# Reading a mixed-charge surface on TsaE

The chemical problem here is a surface that asks for several things at once. Acidic and basic side chains sit close together, so a charge that suits one neighbour may repel the next. Between them lie exposed aromatic rings and a greasy patch, which need to be covered rather than paired.

The target was TsaE from a Parcubacteria group bacterium, a protein that takes part in a tRNA modification. The binder was an antibody Fv. Its structures and its gains or losses in binding were all computed by models, and none of them was measured at the bench.

Target sequence: MKKVSKNKTETSKIAKIFIDRHLKQIKNRKEAVVVGLLGDLGVGKTTFTQAVAKHLGVSNRVSSPTFVVIKKYPIKFKGYKFFFHIDAYRLKNEKEILVLGWNEIITQPEHIIFIEWPENVKKVIPKSSKLIHISHIENKHRGFEFK

Starting binder, heavy and light variable domains: VH: EVKLEESGGGLVQPGGSMKLSCAASGFTFSRYFMDWVRQSPEKGLEWVAEIDHKGRGYAIHYAESVKGRFTVSRDDSKSSVYLQMNSLRAEDTGIYYCSGIRFDYWGQGTLVTVSA VL: QVVLTQSPGIMSASPGEKVTITCSASSSVLIMYWFQQKPGTSPKLWIYSSSNLESGVPARFRGSGSGTSYSLTISRMEAEDAATYYCQQGNQFPLTFGGGTKLEIK

The two are predicted to dock like this:
């Protein structure tokens, strides 16, 4: 499925619809919800993530966790308790995110995880994860491909 | 094979200017941040500057000791990163390395000597 | 900024001895990197993410620690391990290195 956004307002609408639909489709969950953000356009990934986080009730300003790698935000949304924003851009491979406690985070069904640059840690990304490819389209429009 | 090659070092007087270049090959240069790191006997290794790639807005950061005097830039079409150094001081003397692929690869360095 | 203090600054070890080099951070960091440098050469990434050995690094090396306290350990010193070792945090700008530990063979 493909969507195009002209601005931040349209991106926010796409993000809200996506996460509400995705969470409704999950049945008998035993692990965290994982969404991976692909593509080279970092600004587009962060904007989409901020929109989802705001919809989920994150009260603090969400910023890219570039160096910190993992940011954890408390939420109260449909039984979910924590939103994690992860940026694997600076990670060499899967071993680095494991050191930071990935296995402890992913095994909790009350967690929602958004991870940028999941391709850098591909071996630990669940096969059930939703992947969204975010790309630049002409005139600063954004393309979203939901895989 | 990944290669990084610095150039442009030499002798310069205090207050002078110099531009360093780093030519990169063997990887997709446009997908990685690039760093300058210098080394002297007195201070050891000292991070100088970083420039990110286009997808991250070419974000730039400097060490406090060089902020306002040094400018890092990159040219993705030439797979190159540059360090423009102005108002040079004796304490800027050292070997200047460029580093890429998350510090996995370093060039051989170019010597900068700031001396009257 | 995060100041990294390495200890010792210089040390010697005989072949077969256990070597421990420490790196103390002025505030908590998530992960630490270690670099090895031999005279006349560029630094090499040696240990990444505090405990993971870079490709080609001998298994006698070990990295450990968390928070403000990190170490590099060599279980049995060999002559080729004589070098200067630097810790580095990449957790926040400005990126910072430790002052280095020069390890010599007796």
């Amino acid at each position: 499925m493909k969507k195009v956004s002209k601005n931040k307002t349209e991106t926010s609408k796409i993000a809200k619809i996506f996460i509400d639909r995705h969470l409704k489709q999950i049945k008998n969950r035993k692990e965290a919800v994982v969404v991976g953000l692909l593509g080279d356009l970092g600004v587009g990934k962060t904007t989409f993530t901020q929109a989802v986080a705001k919809h989920l009730g994150v009260s603090n300003r969400v910023s890219s966790p570039t160096f910190v790698v993992i940011k954890k935000y408390p939420i109260k949304f449909k039984g979910y308790k924590f939103f994690f924003h992860i940026d694997a851009y600076r990670l060499k491979n899967e071993k680095e995110i494991l050191v930071l406690g990935w296995n402890e985070i992913i095994t909790q069904p009350e967690h929602i995880i958004f991870i940028e640059w999941p391709e850098n840690v591909k071996k630990v990304i669940p096969k059930s994860s939703k992947l969204i490819h975010i790309s630049h389209i002409e005139n600063k429009h954004r393309g979203f491909e939901f895989k | 094979e990944v290669k990084l090659e610095e150039s442009g070092g030499g002798l310069v007087q205090p207050g002078g200017s110099m531009k360093l270049s780093c030519a990169a090959s063997g990887f997709t240069f446009s997908r990685y941040f690039m760093d300058w790191v210098r080394q002297s006997p007195e201070k050891g290794l000292e991070w100088v500057a970083e420039i990110d790639h286009k997808g991250r807005g070419y974000a730039i950061h400097y060490a406090e000791s060089v902020k306002g005097r040094f400018t890092v830039s990159r040219d993705d079409s030439k797979s190159s990163v540059y360090l423009q150094m102005n108002s040079l001081r004796a304490e800027d003397t050292g070997i200047y390395y460029c580093s890429g692929i998350r510090f996995d690869y370093w060039g051989q360095g170019t010597l900068v000597t700031v001396s009257a | 900024q995060v100041v990294l203090t390495q200890s010792p600054g210089i040390m010697s070890a005989s072949p077969g001895e256990k070597v421990t080099i420490t790196c103390s951070a002025s505030s908590s960091v998530l992960i630490m990197y270690w670099f090895q440098q031999k005279p006349g050469t560029s630094p090499k990434l040696w240990i990444y993410s505090s405990s993971n050995l870079e490709s080609g690094v001998p298994a006698r090396f070990r990295g450990s620690g968390s928070g403000t306290s990190y170490s590099l350990t060599i279980s049995r010193m060999e002559a080729e391990d004589a070098a200067t070792y630097y810790c580095q945090q990449g957790n926040q700008f400005p990126l910072t290195f430790g002052g280095g530990t020069k390890l010599e063979i007796k």

Residues were numbered sequentially along each chain, not by an antibody scheme.

In the starting model, the heavy chain gathered around target Y89. R56 paired with target D87, E50 with target R90, and R31 with target D40 and E119. The light chain covered the rest: Y48, S49 and E54 worked around target K92 and E96, L30 and I31 lay near target L100, and F93 and L95 covered target F67. This design was the first baseline. Each trial altered the baseline of the moment, and a variant replaced it only if it was predicted to bind better.

## Trial 1: heavy-chain R56D and light-chain G90N

Computed for R56D in CDR-H2 with G90N in CDR-L3: much weaker binding to the target. The baseline stood. R56 had hydrogen-bonded to target T66, formed a salt bridge with D87 and lain against Y89, while G90 had only grazed F67. The model could not place the variant dependably, so its new contacts can't be read. A likely factor is that aspartate set a negative charge near D87, which is negative too.

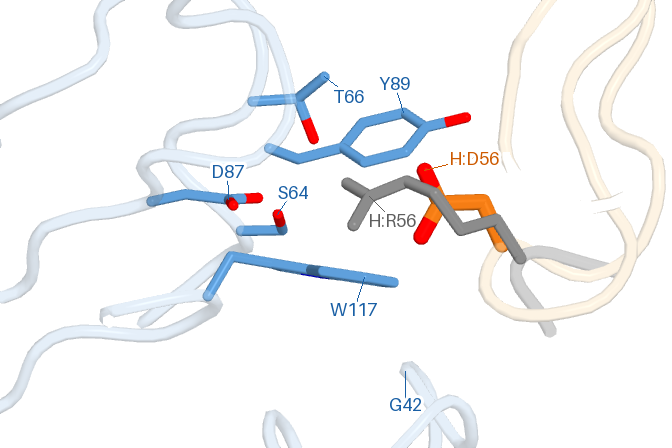
Heavy-chain R56D laid onto the earlier design's pose, old side chain gray, new one orange and target residues blue, including D87, Y89 and T66. The close-ups each come from a single predicted structure, whose polar contacts are dashed; the text follows the consensus of the predictions, so the two can differ.

## Trial 2: heavy-chain H53Y and heavy-chain R56F

Evaluated: H53Y and R56F, both in CDR-H2. This binder was predicted to bind far more weakly than the baseline, which was kept. H53 had hydrogen-bonded to target Y89 and packed against Y89 and W117, beside the R56 contacts just described. Again no trustworthy pose came back. Phenylalanine is aromatic but uncharged, so it probably could not replace arginine's pairing with D87. The part played by H53Y can't be separated out.

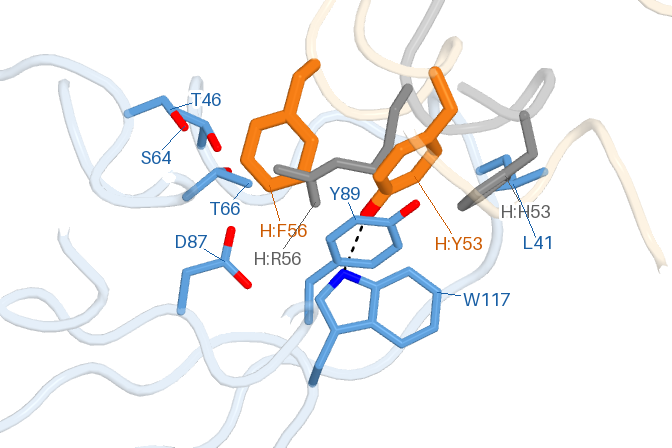
Heavy-chain R56F and H53Y near target D87, Y89 and W117.

## Trial 3: heavy-chain E50R and light-chain S49R

For the variant with E50R in CDR-H2 and S49R in CDR-L2, binding to the target probably deteriorated sharply, and the baseline was unchanged. E50 had formed a salt bridge with target R90. S49, on the light chain, had hydrogen-bonded to E96 and rested against it. The variant's interface was not modelled with confidence. The simplest inference is that E50R turned an attraction into a repulsion, arginine against arginine.

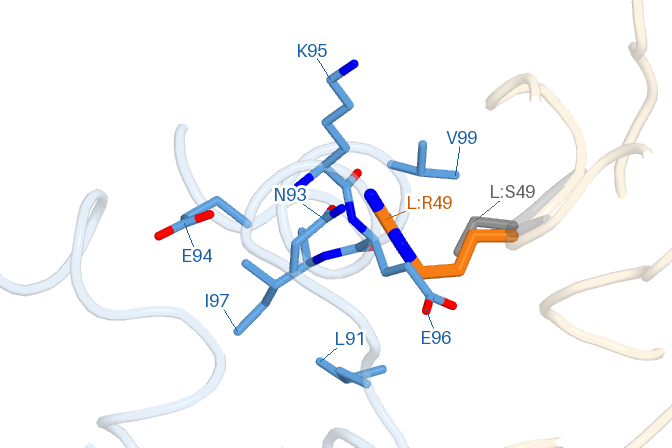
Light-chain S49R laid onto the earlier design's pose, near target E96, K95 and N93.

## Trial 4: heavy-chain F33Y and heavy-chain R102K

Provided F33Y in CDR-H1 and R102K in CDR-H3 were both present, the binder's hold on the target was predicted to stay about the same. The baseline was not replaced. Y33 still packed on target Y89 and R90, but the backbone hydrogen bond to Y89 was gone. K102 kept its side-chain bond to the backbone of Y89, added one to the backbone of L91, and no longer covered R90. Nearby, R56 lost its salt bridge with D87 and moved onto W117. Lysine, like arginine, is positive and can hydrogen-bond, which may be why the exchange was tolerated.

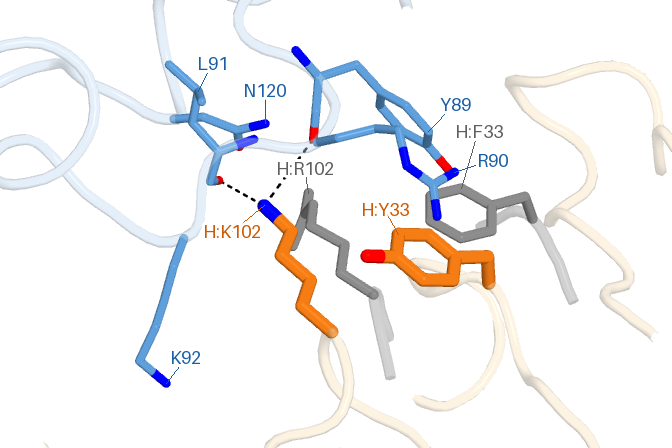
Heavy-chain R102K and F33Y near target Y89, R90, L91 and K92.

## Trial 5: light-chain L30R and light-chain F93W

Computed for L30R in CDR-L1 with F93W in CDR-L3: tighter binding to the target. This variant became the baseline. L30 had packed on target V68 and L100. R30 kept both contacts and added a side-chain hydrogen bond to the backbone of V68. W93 stayed against F67, as F93 had. Arginine's long side chain can both cover greasy neighbours and hydrogen-bond, which plausibly helped, though the two changes were never tested apart.

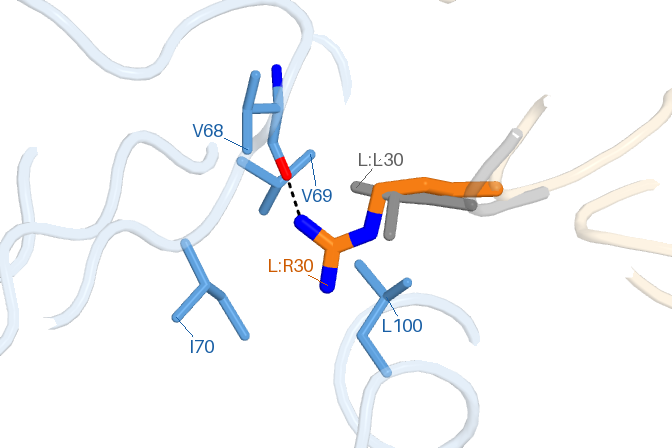
Light-chain L30R near target V68, V69, I70 and L100.

## Trial 6: heavy-chain H53N and light-chain G90L

Evaluated: H53N in CDR-H2 with G90L in CDR-L3. This binder was predicted to bind more strongly than the baseline, and it was carried forward. H53 had by now been packing on target Y89 and W117; N53 gave up that packing for a hydrogen bond to Y89. L90, like G90, made only slight contact with F67. Elsewhere, heavy-chain D52 gained a salt bridge with R90, and light-chain L45 came to rest on K92. The smaller, polar asparagine may have suited the spot beside Y89, but the gain belongs to the pair.

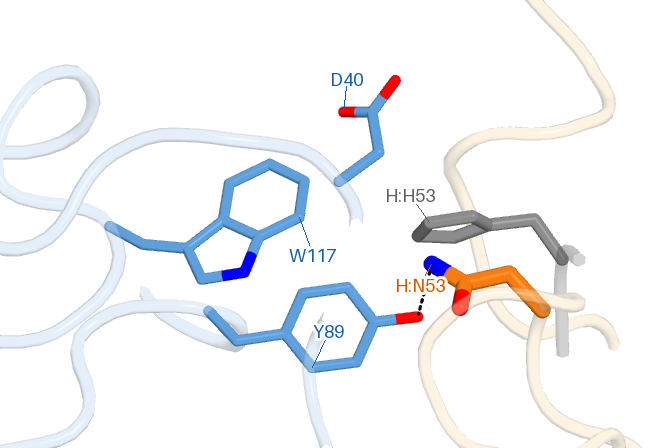
Heavy-chain H53N near target D40, Y89 and W117.

## Trial 7: heavy-chain R56N

For the R56N variant, a lone change in CDR-H2, binding to the target probably deteriorated badly. The baseline held its place. R56 had paired with target D87 and packed on Y89. N56 merely brushed L41 and Y89, and neighbouring G55 lost its backbone-to-backbone hydrogen bond with G42. Asparagine is polar but neutral and shorter, so the likely cost was the charge pairing with D87. With no second change present, the predicted loss can be assigned to this position.

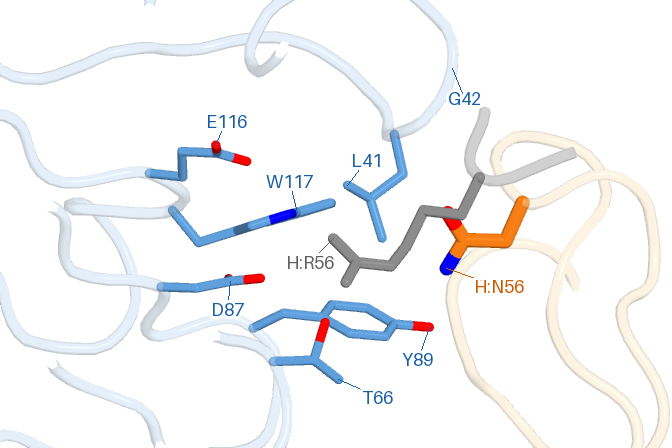
Heavy-chain R56N near target D87, Y89, L41 and G42.

## Trial 8: heavy-chain R31K and light-chain Y33E

Provided R31K in CDR-H1 and Y33E in CDR-L1 were both present, the binder's hold on the target was predicted to loosen greatly, so the baseline stayed. R31 had formed salt bridges with target D40 and E119 and covered W117; K31 kept none of that and only skimmed Y89. On the light chain, Y33 had hydrogen-bonded to E96. E33 paired with K92 instead, where E54 lost its own salt bridge, and it sat close to E96. Two like charges there were probably unfavorable, although the share of each change is unknown.

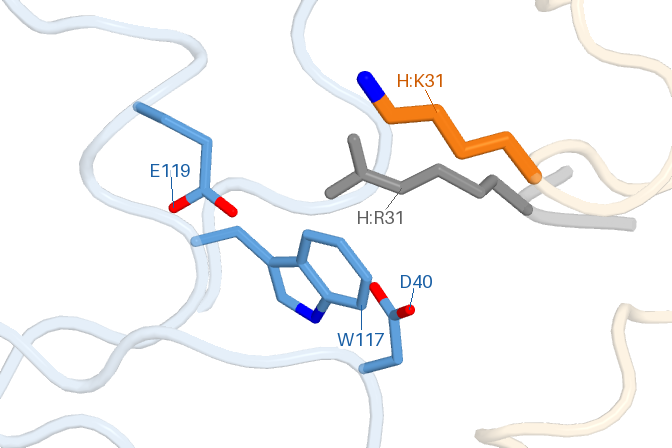
Heavy-chain R31K near target D40, W117 and E119.

## Trial 9: light-chain L90D and light-chain L95M

Computed for L90D with L95M, both in CDR-L3: much weaker binding to the target. The baseline was retained. L95 had packed on target F67, with L90 just at its edge. The variant had no reliable modelled pose. A charged aspartate beside a greasy ring is a plausible problem. Methionine is still greasy, so L95M has no obvious explanation of its own.

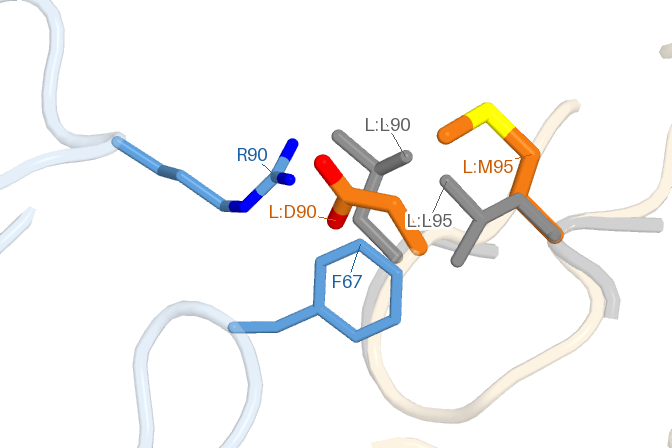
Light-chain L95M and L90D near target F67 and R90.

## Trial 10: light-chain S49K and light-chain Q92W

Evaluated: S49K in CDR-L2 with Q92W in CDR-L3. This binder was predicted to bind far more weakly than the baseline, which remained in place. S49 had hydrogen-bonded to target E96 and nestled against it; Q92 had touched F67 only in passing. The model settled on no credible arrangement. Lysine's charge is opposite to that of E96, so charge alone would not have forecast this. Lysine is also much larger than serine, and that bulk may have been the trouble.

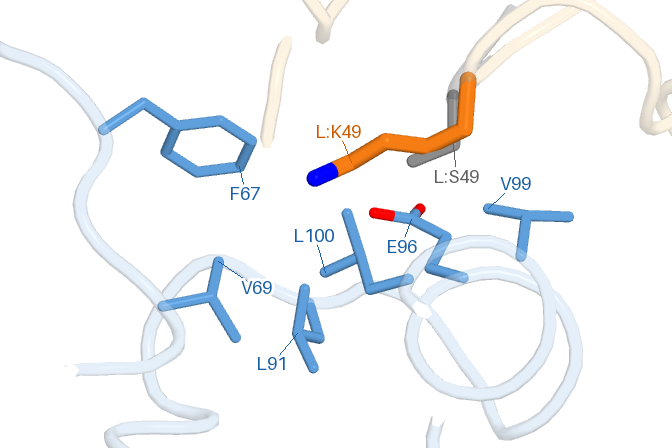
Light-chain S49K near target E96, L91, V99 and L100.

## Trial 11: light-chain I31L

For the I31L variant, a lone change in CDR-L1, binding to the target probably improved, and it became the baseline. I31 had been in loose contact with target F67, V69, E96 and L100. L31 packed properly on V99 and L100. There were costs elsewhere: heavy-chain R102 lost its side-chain bond to the backbone of Y89, and light-chain S49 lost its bond to E96. The firmer greasy contact plausibly outweighed them. Here the predicted gain does belong to a single change.

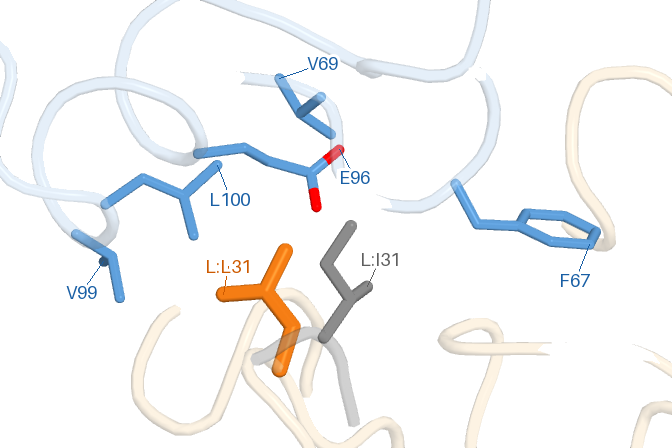
Light-chain I31L near target V99, L100, F67 and E96.

## Trial 12: heavy-chain R56T and light-chain L95P

Provided R56T in CDR-H2 and L95P in CDR-L3 were both present, the binder's hold on the target was predicted to loosen severely. The baseline was not displaced. R56 had paired with target D87 and packed on Y89, despite lying near the like-charged R90. L95 had covered F67. The variant's pose was too uncertain to interpret. Threonine has no charge to offer D87, which probably contributed.

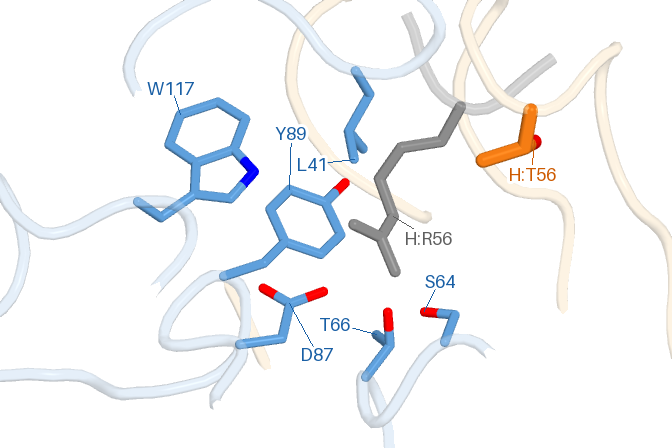
Heavy-chain R56T near target D87, Y89, T66 and W117.

## Trial 13: heavy-chain R102I and light-chain L90G

Computed for R102I in CDR-H3 with L90G in CDR-L3: much weaker binding to the target. The baseline stood. R102 had packed on target R90, L91 and K92; I102 kept R90 and K92. G90 grazed F67 much as L90 had. Heavy-chain R56 gained contact with T66, including a hydrogen bond, while D52 lost its salt bridge with R90. These modest shifts don't account for so large a predicted drop.

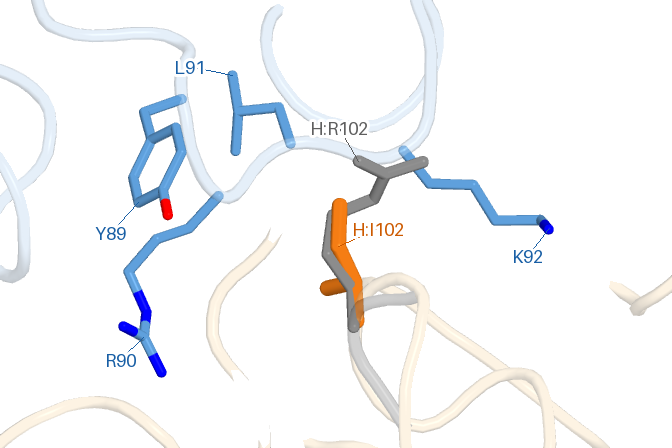
Heavy-chain R102I near target Y89, R90, L91 and K92.

## Trial 14: light-chain L90Y and light-chain L95P

Evaluated: L90Y and L95P, both in CDR-L3. This binder was predicted to bind more weakly than the baseline, which was kept. Y90 left target F67 for a faint touch on R90, and P95 had no steady contact where L95 had packed on F67. Two hydrogen bonds appeared, from heavy-chain R56 to T66 and from light-chain N91 to the backbone of F67. Lost greasy cover over F67 is the likeliest reason.

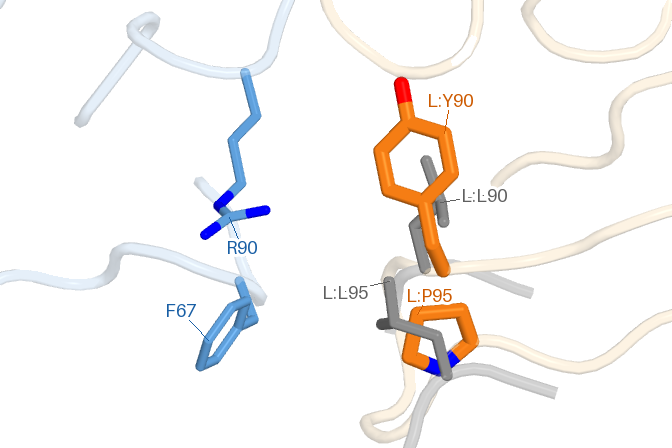
Light-chain L90Y and L95P near target F67 and R90.

## Trial 15: heavy-chain Y32L and light-chain W93P

For the variant with Y32L in CDR-H1 and W93P in CDR-L3, binding to the target probably improved, and it became the baseline. L32 touched target Y89 as lightly as Y32 had, and P93 still packed on F67. The clearer differences lay elsewhere: heavy-chain H61 came onto F67, R56 hydrogen-bonded to T66, and R102 regained its bond to the backbone of Y89 while leaving K92. Why these two changes brought that about is not evident from the contacts.

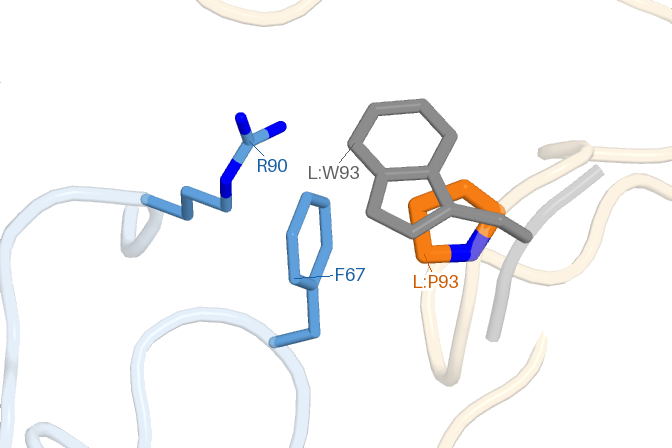
Light-chain W93P near target F67 and R90.

## Trial 16: heavy-chain R56V and light-chain Y48Q

Provided R56V in CDR-H2 and Y48Q in the light-chain framework were both present, the binder's hold on the target was predicted to loosen drastically, leaving the baseline as it was. R56 had held target T66, D87 and Y89. Y48 had packed on K92, N93 and E96 and hydrogen-bonded to N93. No pose could be trusted. Valine, greasy and uncharged, could not pair with D87; glutamine lacks tyrosine's ring, but its effect was not isolated.

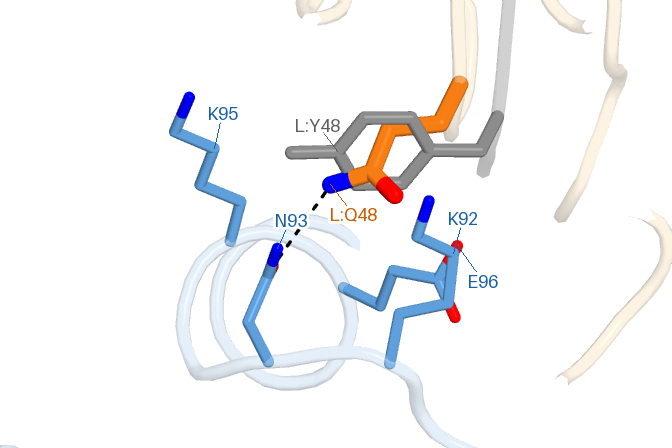
Light-chain Y48Q near target K92, N93, K95 and E96.

## Trial 17: heavy-chain E50K and light-chain L95F

Computed for E50K in CDR-H2 with L95F in CDR-L3: much weaker binding to the target. The baseline was unchanged. E50 had formed a salt bridge with target R90, and L95 had packed on F67. The new interface could not be modelled with confidence. Lysine would have faced R90 with a like charge, a probable source of trouble. Phenylalanine is also greasy, so the contacts give no reason to fault it.

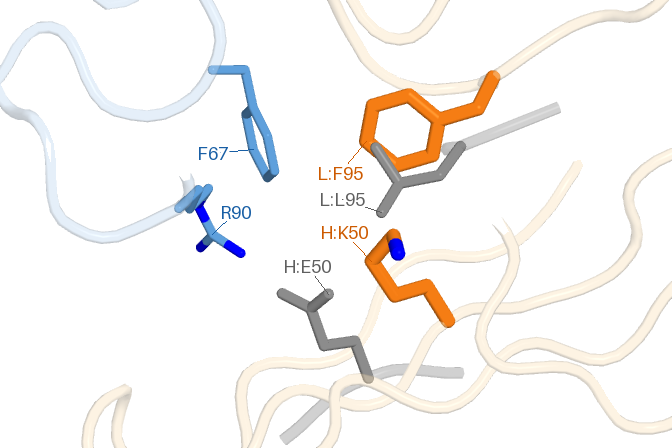
Heavy-chain E50K and light-chain L95F near target F67 and R90.

## The best design

The variant from trial 15 was the overall best, and was predicted to bind far better than the start. It carried heavy-chain Y32L and H53N, and light-chain L30R, I31L, G90L and F93P.

Best binder, heavy and light variable domains: VH: EVKLEESGGGLVQPGGSMKLSCAASGFTFSRLFMDWVRQSPEKGLEWVAEIDNKGRGYAIHYAESVKGRFTVSRDDSKSSVYLQMNSLRAEDTGIYYCSGIRFDYWGQGTLVTVSA VL: QVVLTQSPGIMSASPGEKVTITCSASSSVRLMYWFQQKPGTSPKLWIYSSSNLESGVPARFRGSGSGTSYSLTISRMEAEDAATYYCQQLNQPPLTFGGGTKLEIK

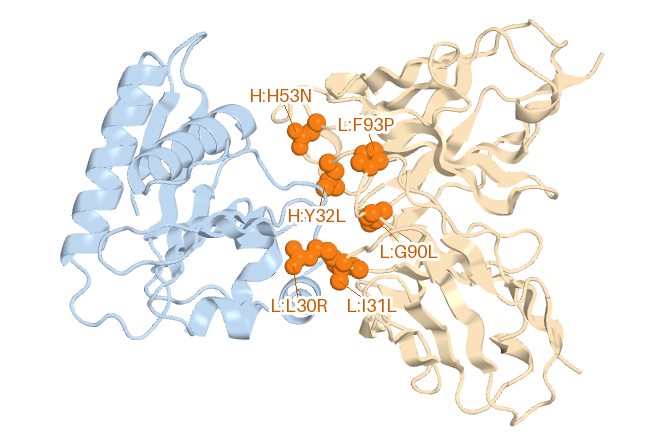
The whole final complex, target pale blue and binder pale orange, with side chains that differ from the start as orange spheres.

## What this target wants from a binder

The predictions favor an arginine at heavy-chain 56, facing target D87 and Y89. Five replacements, acidic, aromatic, polar and greasy, all came with large predicted losses, and the asparagine trial showed it without a partner. They also favor an acid at heavy-chain 50 against target R90, and arginine at heavy-chain 31 near D40, E119 and W117, though those positions were only tested in pairs. At heavy-chain 102, lysine seemed an acceptable stand-in for arginine, while isoleucine appeared only in a poor pair.

On the light chain, the clearest lesson is leucine at 31, packed on target V99 and L100. Arginine at 30 and asparagine at heavy-chain 53 came in with favorable pairs, so their credit is shared. Over target F67, the predictions favor keeping leucine at 95. Position 93 accepted phenylalanine, tryptophan and proline, and at 90 leucine arrived in a favorable pair.

What to avoid, on these predictions, is a positive charge facing R90 from position 50, a large basic side chain at light-chain 49, and any loss of the positive charge at heavy-chain 56. The evidence at 49 is again from pairs. Heavy-chain D52 and D104 and light-chain E54 also made salt bridges in the best model, but they were never changed, so their importance remains untested.